# Side-chain requirements of a minibinder against a DUF503 protein

The target was a DUF503 domain-containing protein, and the sequence used may represent a single domain of it.

Target sequence: MVIGSLVITLHVPESHSLKEKRQVVRSLSARLRQGFNVAVAEVGDHDLWQSAELGIACVSGDGRHADEMCQKVLRFVEGEAEAMVTGSRFELVHL

The site lay mainly across the target's β-strands, where small and aliphatic residues formed a surface bordered by charged side chains, loops and a neighbouring helix. The minibinder, 63 residues long, met this surface with its first two helices.

Starting binder sequence: DYKRFIVGISKGMVEEGAPIETLQIAARFLIRLAAATRDPEVSELAFENASILKKEIRRKRRQ

In silico complex, binder last:
Amino acid sequence: MVIGSLVITLHVPESHSLKEKRQVVRSLSARLRQGFNVAVAEVGDHDLWQSAELGIACVSGDGRHADEMCQKVLRFVEGEAEAMVTGSRFELVHL
Amino acid sequence: DYKRFIVGISKGMVEEGAPIETLQIAARFLIRLAAATRDPEVSELAFENASILKKEIRRKRRQ
């Protein structure tokens, strides 16, 4: 049994307000929830108009599956038109 | 350190109106983290936030 956490730092260059940034981030979060068996939410940079930290959590029976899922999530986010990945950090804990 | 992540994921999930399935994933993650960590502050925080998510699941089921 493993748990995995991924934090993705995003730049949202076309956002000109907290409302616009949150719309981009919440749309992305909803699509991630639908496409992957992960928990996801904004976990940092809440007060910044053009920056967000996106936190992703998963539980898997197998470390390869957890790693593969987080890699797929990261690639999905990297393909987004309205946000750019400026950093990421992945941690895996074997239970 | 997991403290900021724990609070961020739980509050964010509730504020964003996450579906029950996603709330359950987060709660399972937090319970397992609480059991695995050697840091009592992280463990207590993870259990507290897992409880918050379980309460939100109950609230959504009543709708």

All structures and binding outcomes described here were computed, and none was measured. Each mutant was made from the best design so far, termed the incumbent, and compared with it. Replacements always refer to the binder.

## Helix contacts across the strands

The first mutant combined Arg4His and Glu15Ser in helix 1. Arg4 had formed a salt bridge with target Glu53, whereas Glu15 had no consistent partner on the target. Judged against the incumbent, the pair conferred greatly diminished predicted binding. The mutant could not be placed reliably on the target. Histidine is shorter than arginine and mostly uncharged, so loss of the salt bridge was a plausible cause, although the two replacements were not separated.

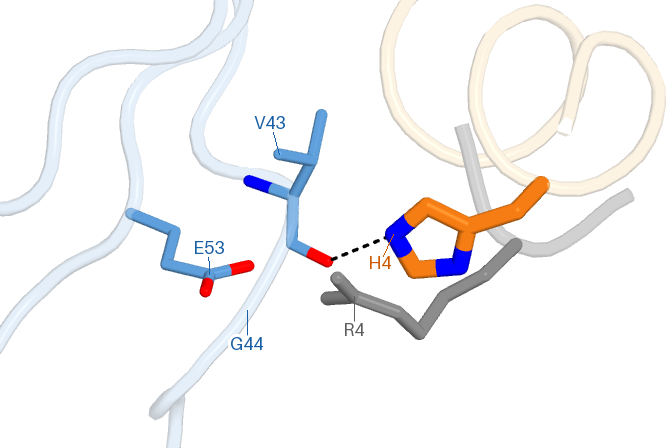
Arg4His near target Val43, Gly44 and Glu53, with the old side chain in gray, the new one in orange and target residues in blue. Each close-up shows one of several predicted models, with close polar atoms joined by dashes; some don't hold up in repeat predictions, and the text doesn't count them.

Ile25Tyr altered a helix 2 residue that had rested against target Asn37, Val38 and Ala39. This mutant was predicted to bind far more loosely, and no dependable bound arrangement emerged. A space suited to a compact aliphatic side chain probably could not accept a long ring with a polar tip.

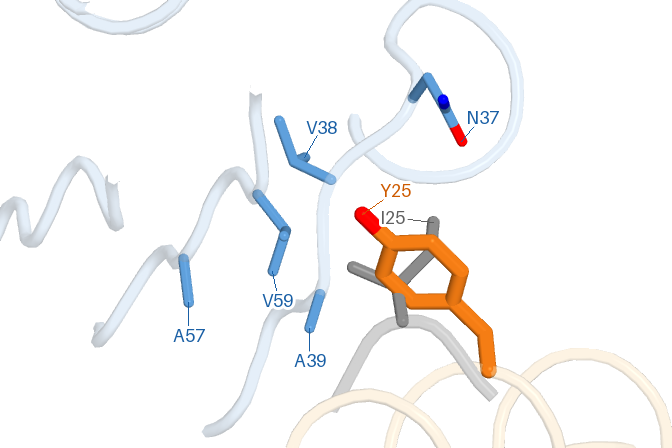
Ile25Tyr beside target Asn37, Val38 and Ala39.

Ile25Phe was then paired with Phe29Trp. Ile25 had adjoined target Asn37 through Ala39, while Phe29, one turn along, had covered target Ile3, Ser5 and Ala57. Relative to the incumbent, the pair sharply weakened the modelled association. The binder's position became uncertain, perhaps because the added bulk held helix 2 off the strands, though either replacement could have been responsible.

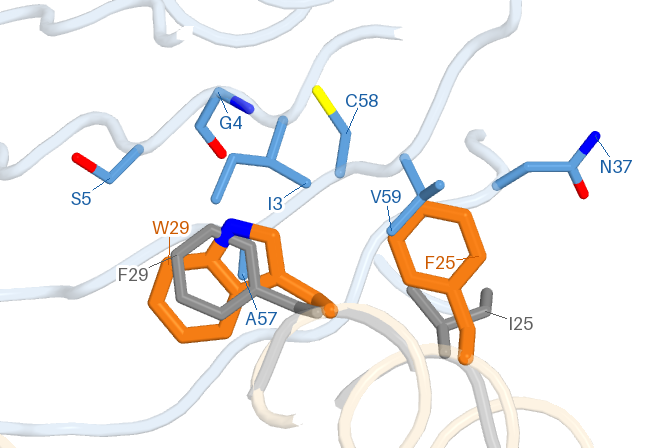
Ile25Phe and Phe29Trp, overlaid on the earlier design's pose, with target Ile3, Ser5, Asn37 and Ala57.

Arg4Ile put a branched hydrocarbon in place of the salt-bridge partner of target Glu53. In the predictions, it appeared to compromise binding severely. No trustworthy complex was obtained, but this single replacement supported the inference that position 4 needed a long, positively charged side chain to reach the carboxylate.

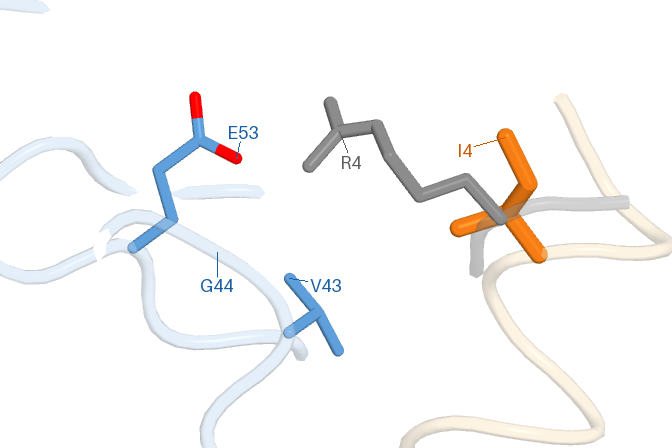
Arg4Ile near target Val43, Gly44 and Glu53.

Gly12Ile and Phe29Leu changed both helices together. Gly12 had only grazed target Ala41, and Phe29 had lain over target Ile3, Ser5 and Ala57. The mutant showed greatly reduced computed binding, with no well-defined docking geometry. Isoleucine may have crowded a close approach that glycine allowed, or leucine may have underfilled the space left by the ring.

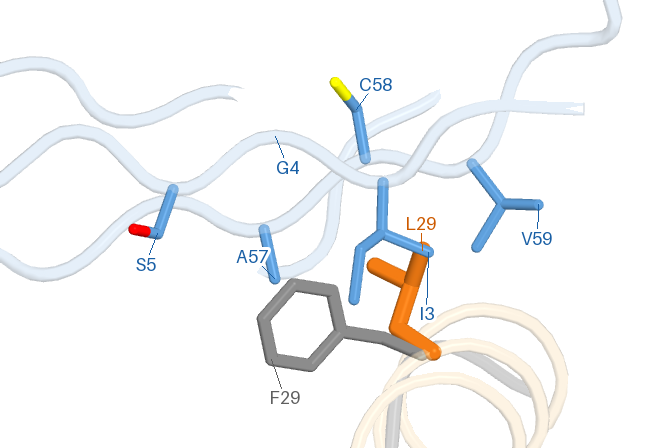
Phe29Leu, overlaid on the earlier design's pose, with target Ile3, Ser5 and Ala57.

Phe5Asn was combined with Arg32Trp. Phe5 had sat against target Ser5, Val7, Gly55 and Ala57, and Arg32 against target Met1, Ile3 and Leu95. Compared with the incumbent, the combination conferred much poorer predicted binding. Its contacts could not be assigned with confidence. A small polar amide would be expected to cover the strands poorly, but its effect could not be distinguished from that of the bulky tryptophan.

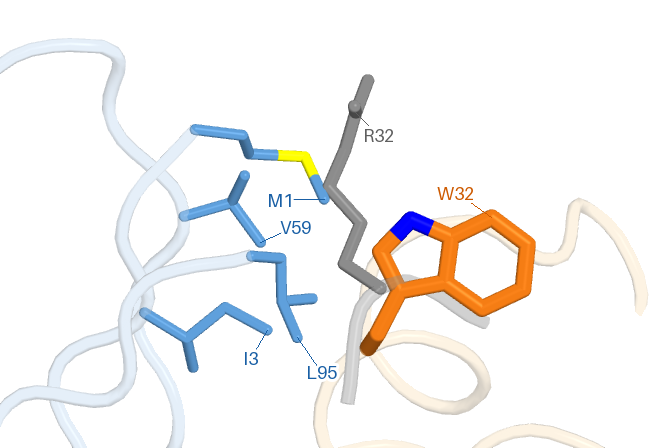
Arg32Trp among target Met1, Ile3, Val59 and Leu95.

## The surface near the target's termini

Arg32Tyr alone replaced the side chain that had run along target Met1, Ile3 and Leu95. The mutant was expected to bind much less tightly, and it adopted no reliable orientation. Although this patch was nonpolar, it may have accommodated a flexible chain more readily than a rigid aromatic ring.

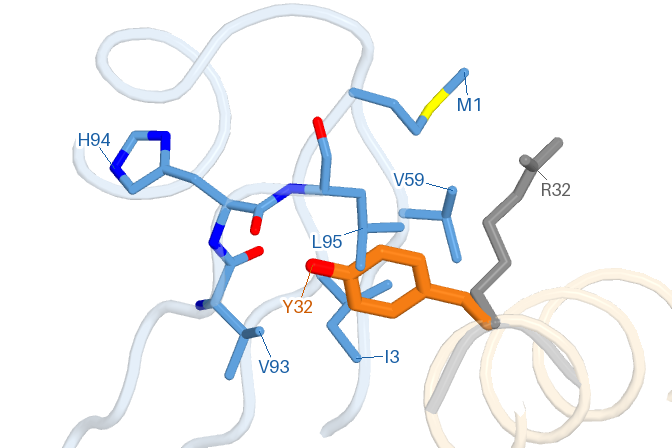
Arg32Tyr, overlaid on the earlier design's pose, with target Met1, Ile3, Val59 and Leu95.

Tyr2Met, at the start of helix 1, replaced a residue that had hydrogen-bonded to target Glu91. Relative to the incumbent, it greatly strengthened the predicted association and was carried forward. Met2 merely brushed target Ser5 and Glu91, so its contacts did not explain the gain. Removing the ring may have let the helix settle more favourably.

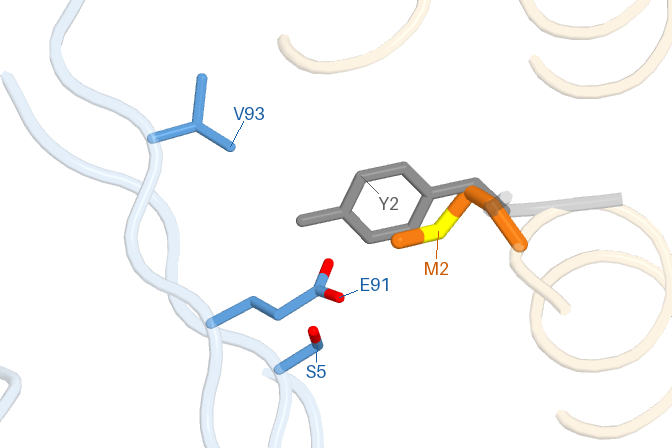
Tyr2Met near target Ser5, Glu91 and Val93.

## The central strands and the flanking helix

Phe5Tyr and Met13Leu were introduced together in helix 1. Phe5 had covered target Ser5, Val7, Gly55 and Ala57, and Met13 had touched target Ala39. The pair appeared to impair computed binding heavily and left the complex poorly defined. Burial of an unpaired hydroxyl and loss of methionine's reach were both possible causes.

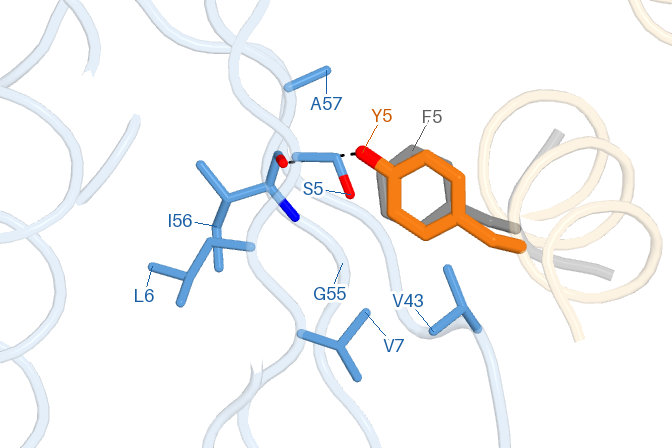
Phe5Tyr among target Ser5, Val7, Gly55 and Ala57.

Ala18Trp enlarged a residue in the loop after helix 1 that had made only glancing contact with target Arg33. The mutant showed far lower predicted binding. No convincing bound structure was found, possibly because an indole did not fit between the binder's loop and the target's helix.

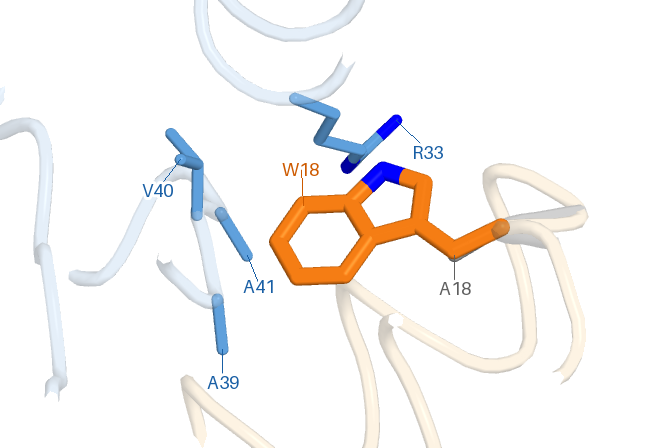
Ala18Trp, overlaid on the earlier design's pose, with target Arg33, Ala39, Val40 and Ala41.

Thr22Asn changed a residue early in helix 2 that had leaned on target Arg33 and Ala39. Judged against the incumbent, it conferred improved predicted binding and was retained alongside Met2. Asn22 kept the Arg33 contact, gave up Ala39 and formed a hydrogen bond to the backbone of target Val38. Its amide probably reached a main-chain group that the shorter threonine could not.

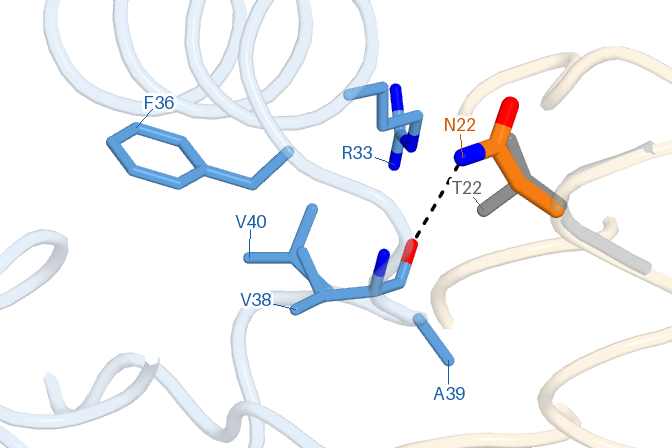
Thr22Asn beside target Arg33, Val38 and Ala39.

## Packing at the centre and rim

Ile9Leu was combined with Arg32Met. Ile9 had contacted target Val40, Val43 and Gly55, while Arg32 by then lay against target Met1, Ile3, Val59 and Leu95. The mutant was predicted to bind more tightly and became the incumbent. Leu9 shifted onto target Ala39 and Val40, and Met32 kept the arginine's partners. Leucine's shape or methionine's neutrality might have helped, but this comparison could not apportion the gain.

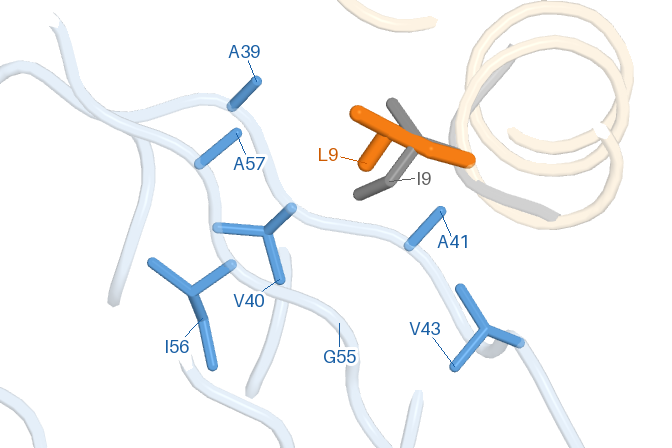
Ile9Leu among target Ala39, Val40, Val43 and Gly55.

Ala36Ser added a hydroxyl to a helix 2 residue that had touched target Leu95. It did not appreciably alter the modelled association, and the incumbent was kept. Ser36 still met Leu95, suggesting that either small side chain sufficed at this rim.

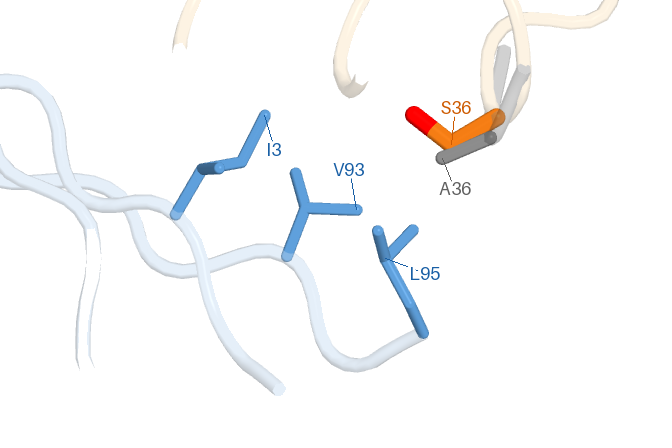
Ala36Ser near target Ile3, Val93 and Leu95.

Glu16Gln was paired with Ile25Tyr. On the target, Glu16 had contacted Arg26 and Ala41, formed a salt bridge with Arg33 and hydrogen-bonded to the Glu42 backbone, while Ile25 had adjoined Asn37 and Val38. The pair appeared to compromise predicted binding severely, and no reliable placement resulted. Neutralising Glu16 would remove its salt bridge, but Ile25Tyr had already been very costly alone, so the effect of glutamine remained unresolved.

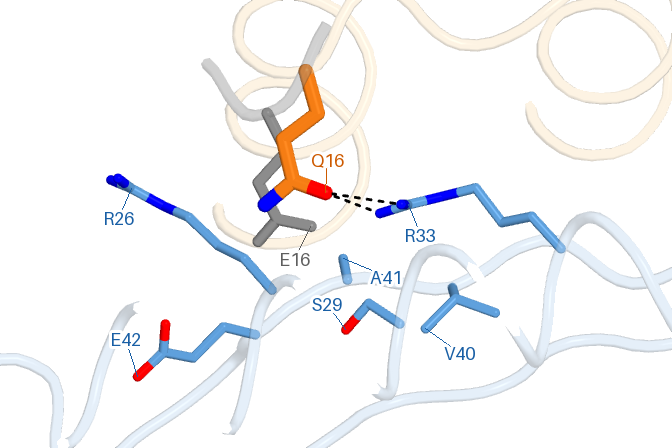
Glu16Gln near target Arg26, Arg33, Ala41 and Glu42.

## The patch around target Ile3

Phe29Leu and Met32Glu altered adjacent turns of helix 2. Phe29 had covered target Ile3, Ser5 and Ala57, and Met32 had spanned target Met1, Ile3, Val59 and Leu95. The mutant showed greatly reduced modelled binding. Leu29 kept Ile3 and Ala57 but exchanged Ser5 for target Cys58, while Glu32 retained only Met1. The carboxylate probably avoided the nonpolar patch, although loss of the ring may also have contributed.

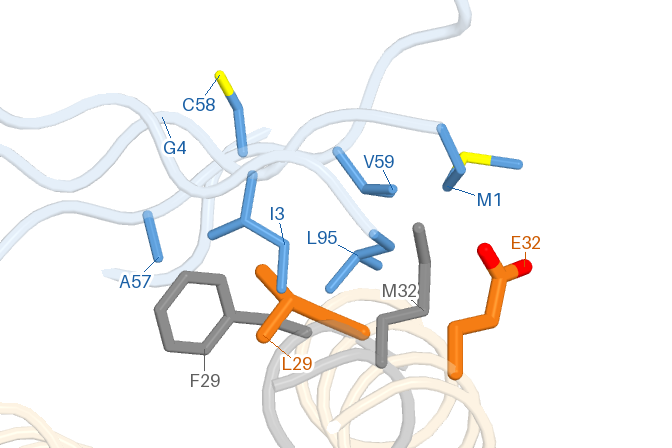
Phe29Leu and Met32Glu with target Met1, Ile3, Ala57, Cys58, Val59 and Leu95.

Leu33Val shortened a side chain that had rested on target Ile3. Against the incumbent, it conferred diminished predicted binding. Val33 still touched Ile3, so no lost partner accounted for the decline. Looser packing or valine's lower helix propensity could have been responsible.

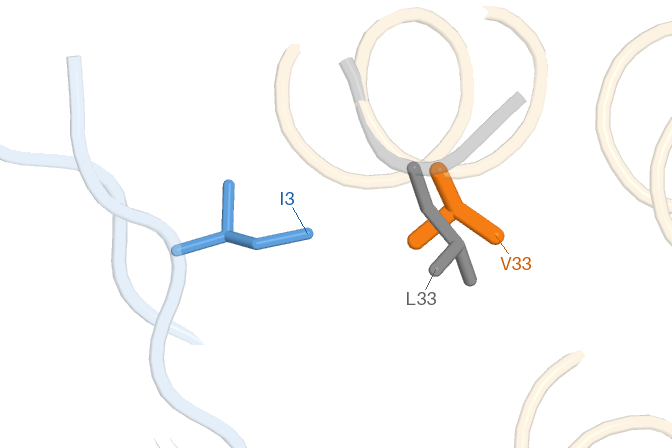
Leu33Val beside target Ile3.

Met32Val placed a shorter aliphatic residue where methionine had met target Met1, Ile3, Val59 and Leu95. The mutant was predicted to bind about as tightly as the incumbent, which was retained. Val32 lost Val59 but kept the other partners, implying that methionine's full length was dispensable.

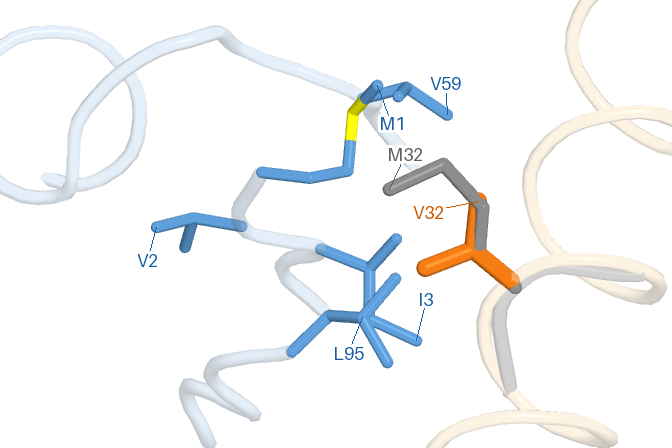
Met32Val among target Met1, Ile3, Val59 and Leu95.

## The region of target Val40 and Arg33

Leu9Ile restored the starting residue where leucine had lain against target Ala39 and Val40. Relative to the incumbent, it greatly weakened the computed association. Ile9 returned to target Val40, Val43 and Gly55. Because Met32 was unchanged, this mutant isolated the value of Leu9 in that background. The two residues are isomers, so the preference probably reflected the position of the branch, which affects both packing and helix stability.

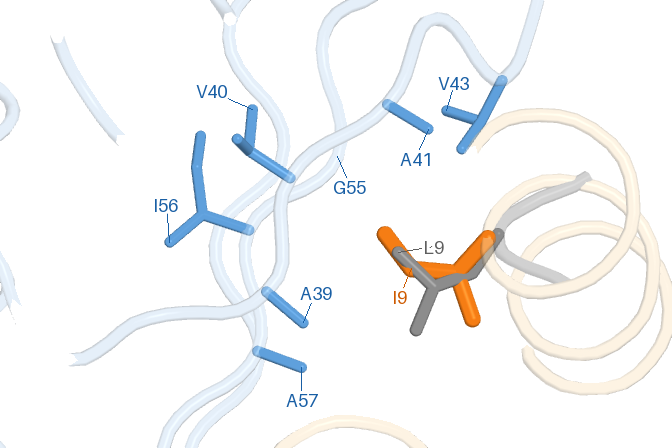
Leu9Ile among target Ala39, Val40, Val43 and Gly55.

Ala18Met lengthened the loop residue that, in the incumbent, had sat against target Arg33. It appeared to compromise predicted binding greatly. Met18 still touched Arg33, but binder Glu16 lost its salt bridge to that residue and its contact with target Ala41, and binder Leu9 parted from target Val40. As with tryptophan, extra bulk in the loop probably displaced the surrounding interface.

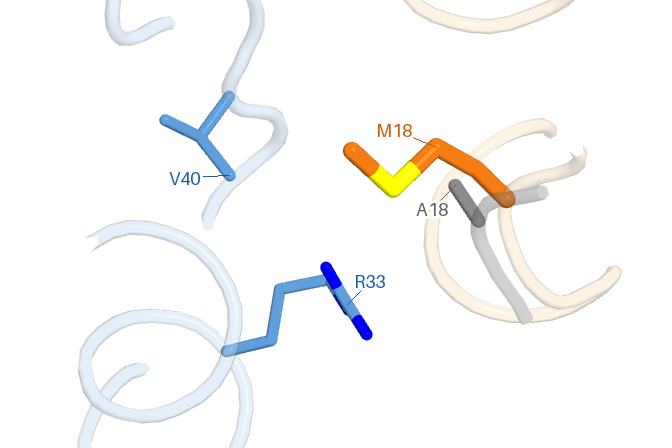
Ala18Met near target Arg33 and Val40.

## The interface as a whole

The best design carried Tyr2Met, Ile9Leu, Thr22Asn and Arg32Met. Its interface was modelled with confidence, and its predicted binding was far better than that of the starting design.

Final binder sequence: DMKRFIVGLSKGMVEEGAPIENLQIAARFLIMLAAATRDPEVSELAFENASILKKEIRRKRRQ

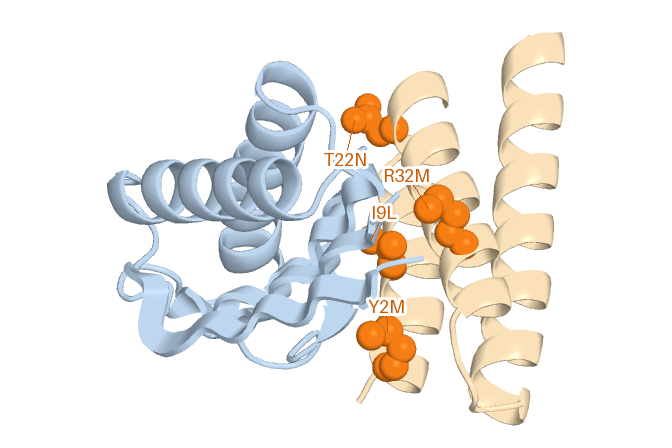
The whole final complex, with the target in pale blue, the binder in pale orange and side chains that differ from the start as orange spheres.

The predictions favoured a closely fitted nonpolar face over the target's strands, built from binder Phe5, Leu9, Met13, Ile25, Phe29 and Leu33. Leucine was preferred to the β-branched alternatives tried at positions 9 and 33. The case for Phe5, Met13 and Phe29 rested only on their contacts and on paired replacements. At the rim, methionine was preferred to tyrosine at position 2, methionine or valine served at 32, and alanine or serine at 36.

Around this face, the favoured polar residues had specific partners: binder Arg4 with target Glu53, binder Asn22 with the backbone of target Val38, and binder Glu16, never varied alone, with target Arg33. The predictions argued against removing the positive charge at position 4, enlarging Ala18, or placing aromatic rings at 25 or 32. Less certainly, they also disfavoured bulk at position 12 and a negative charge at 32.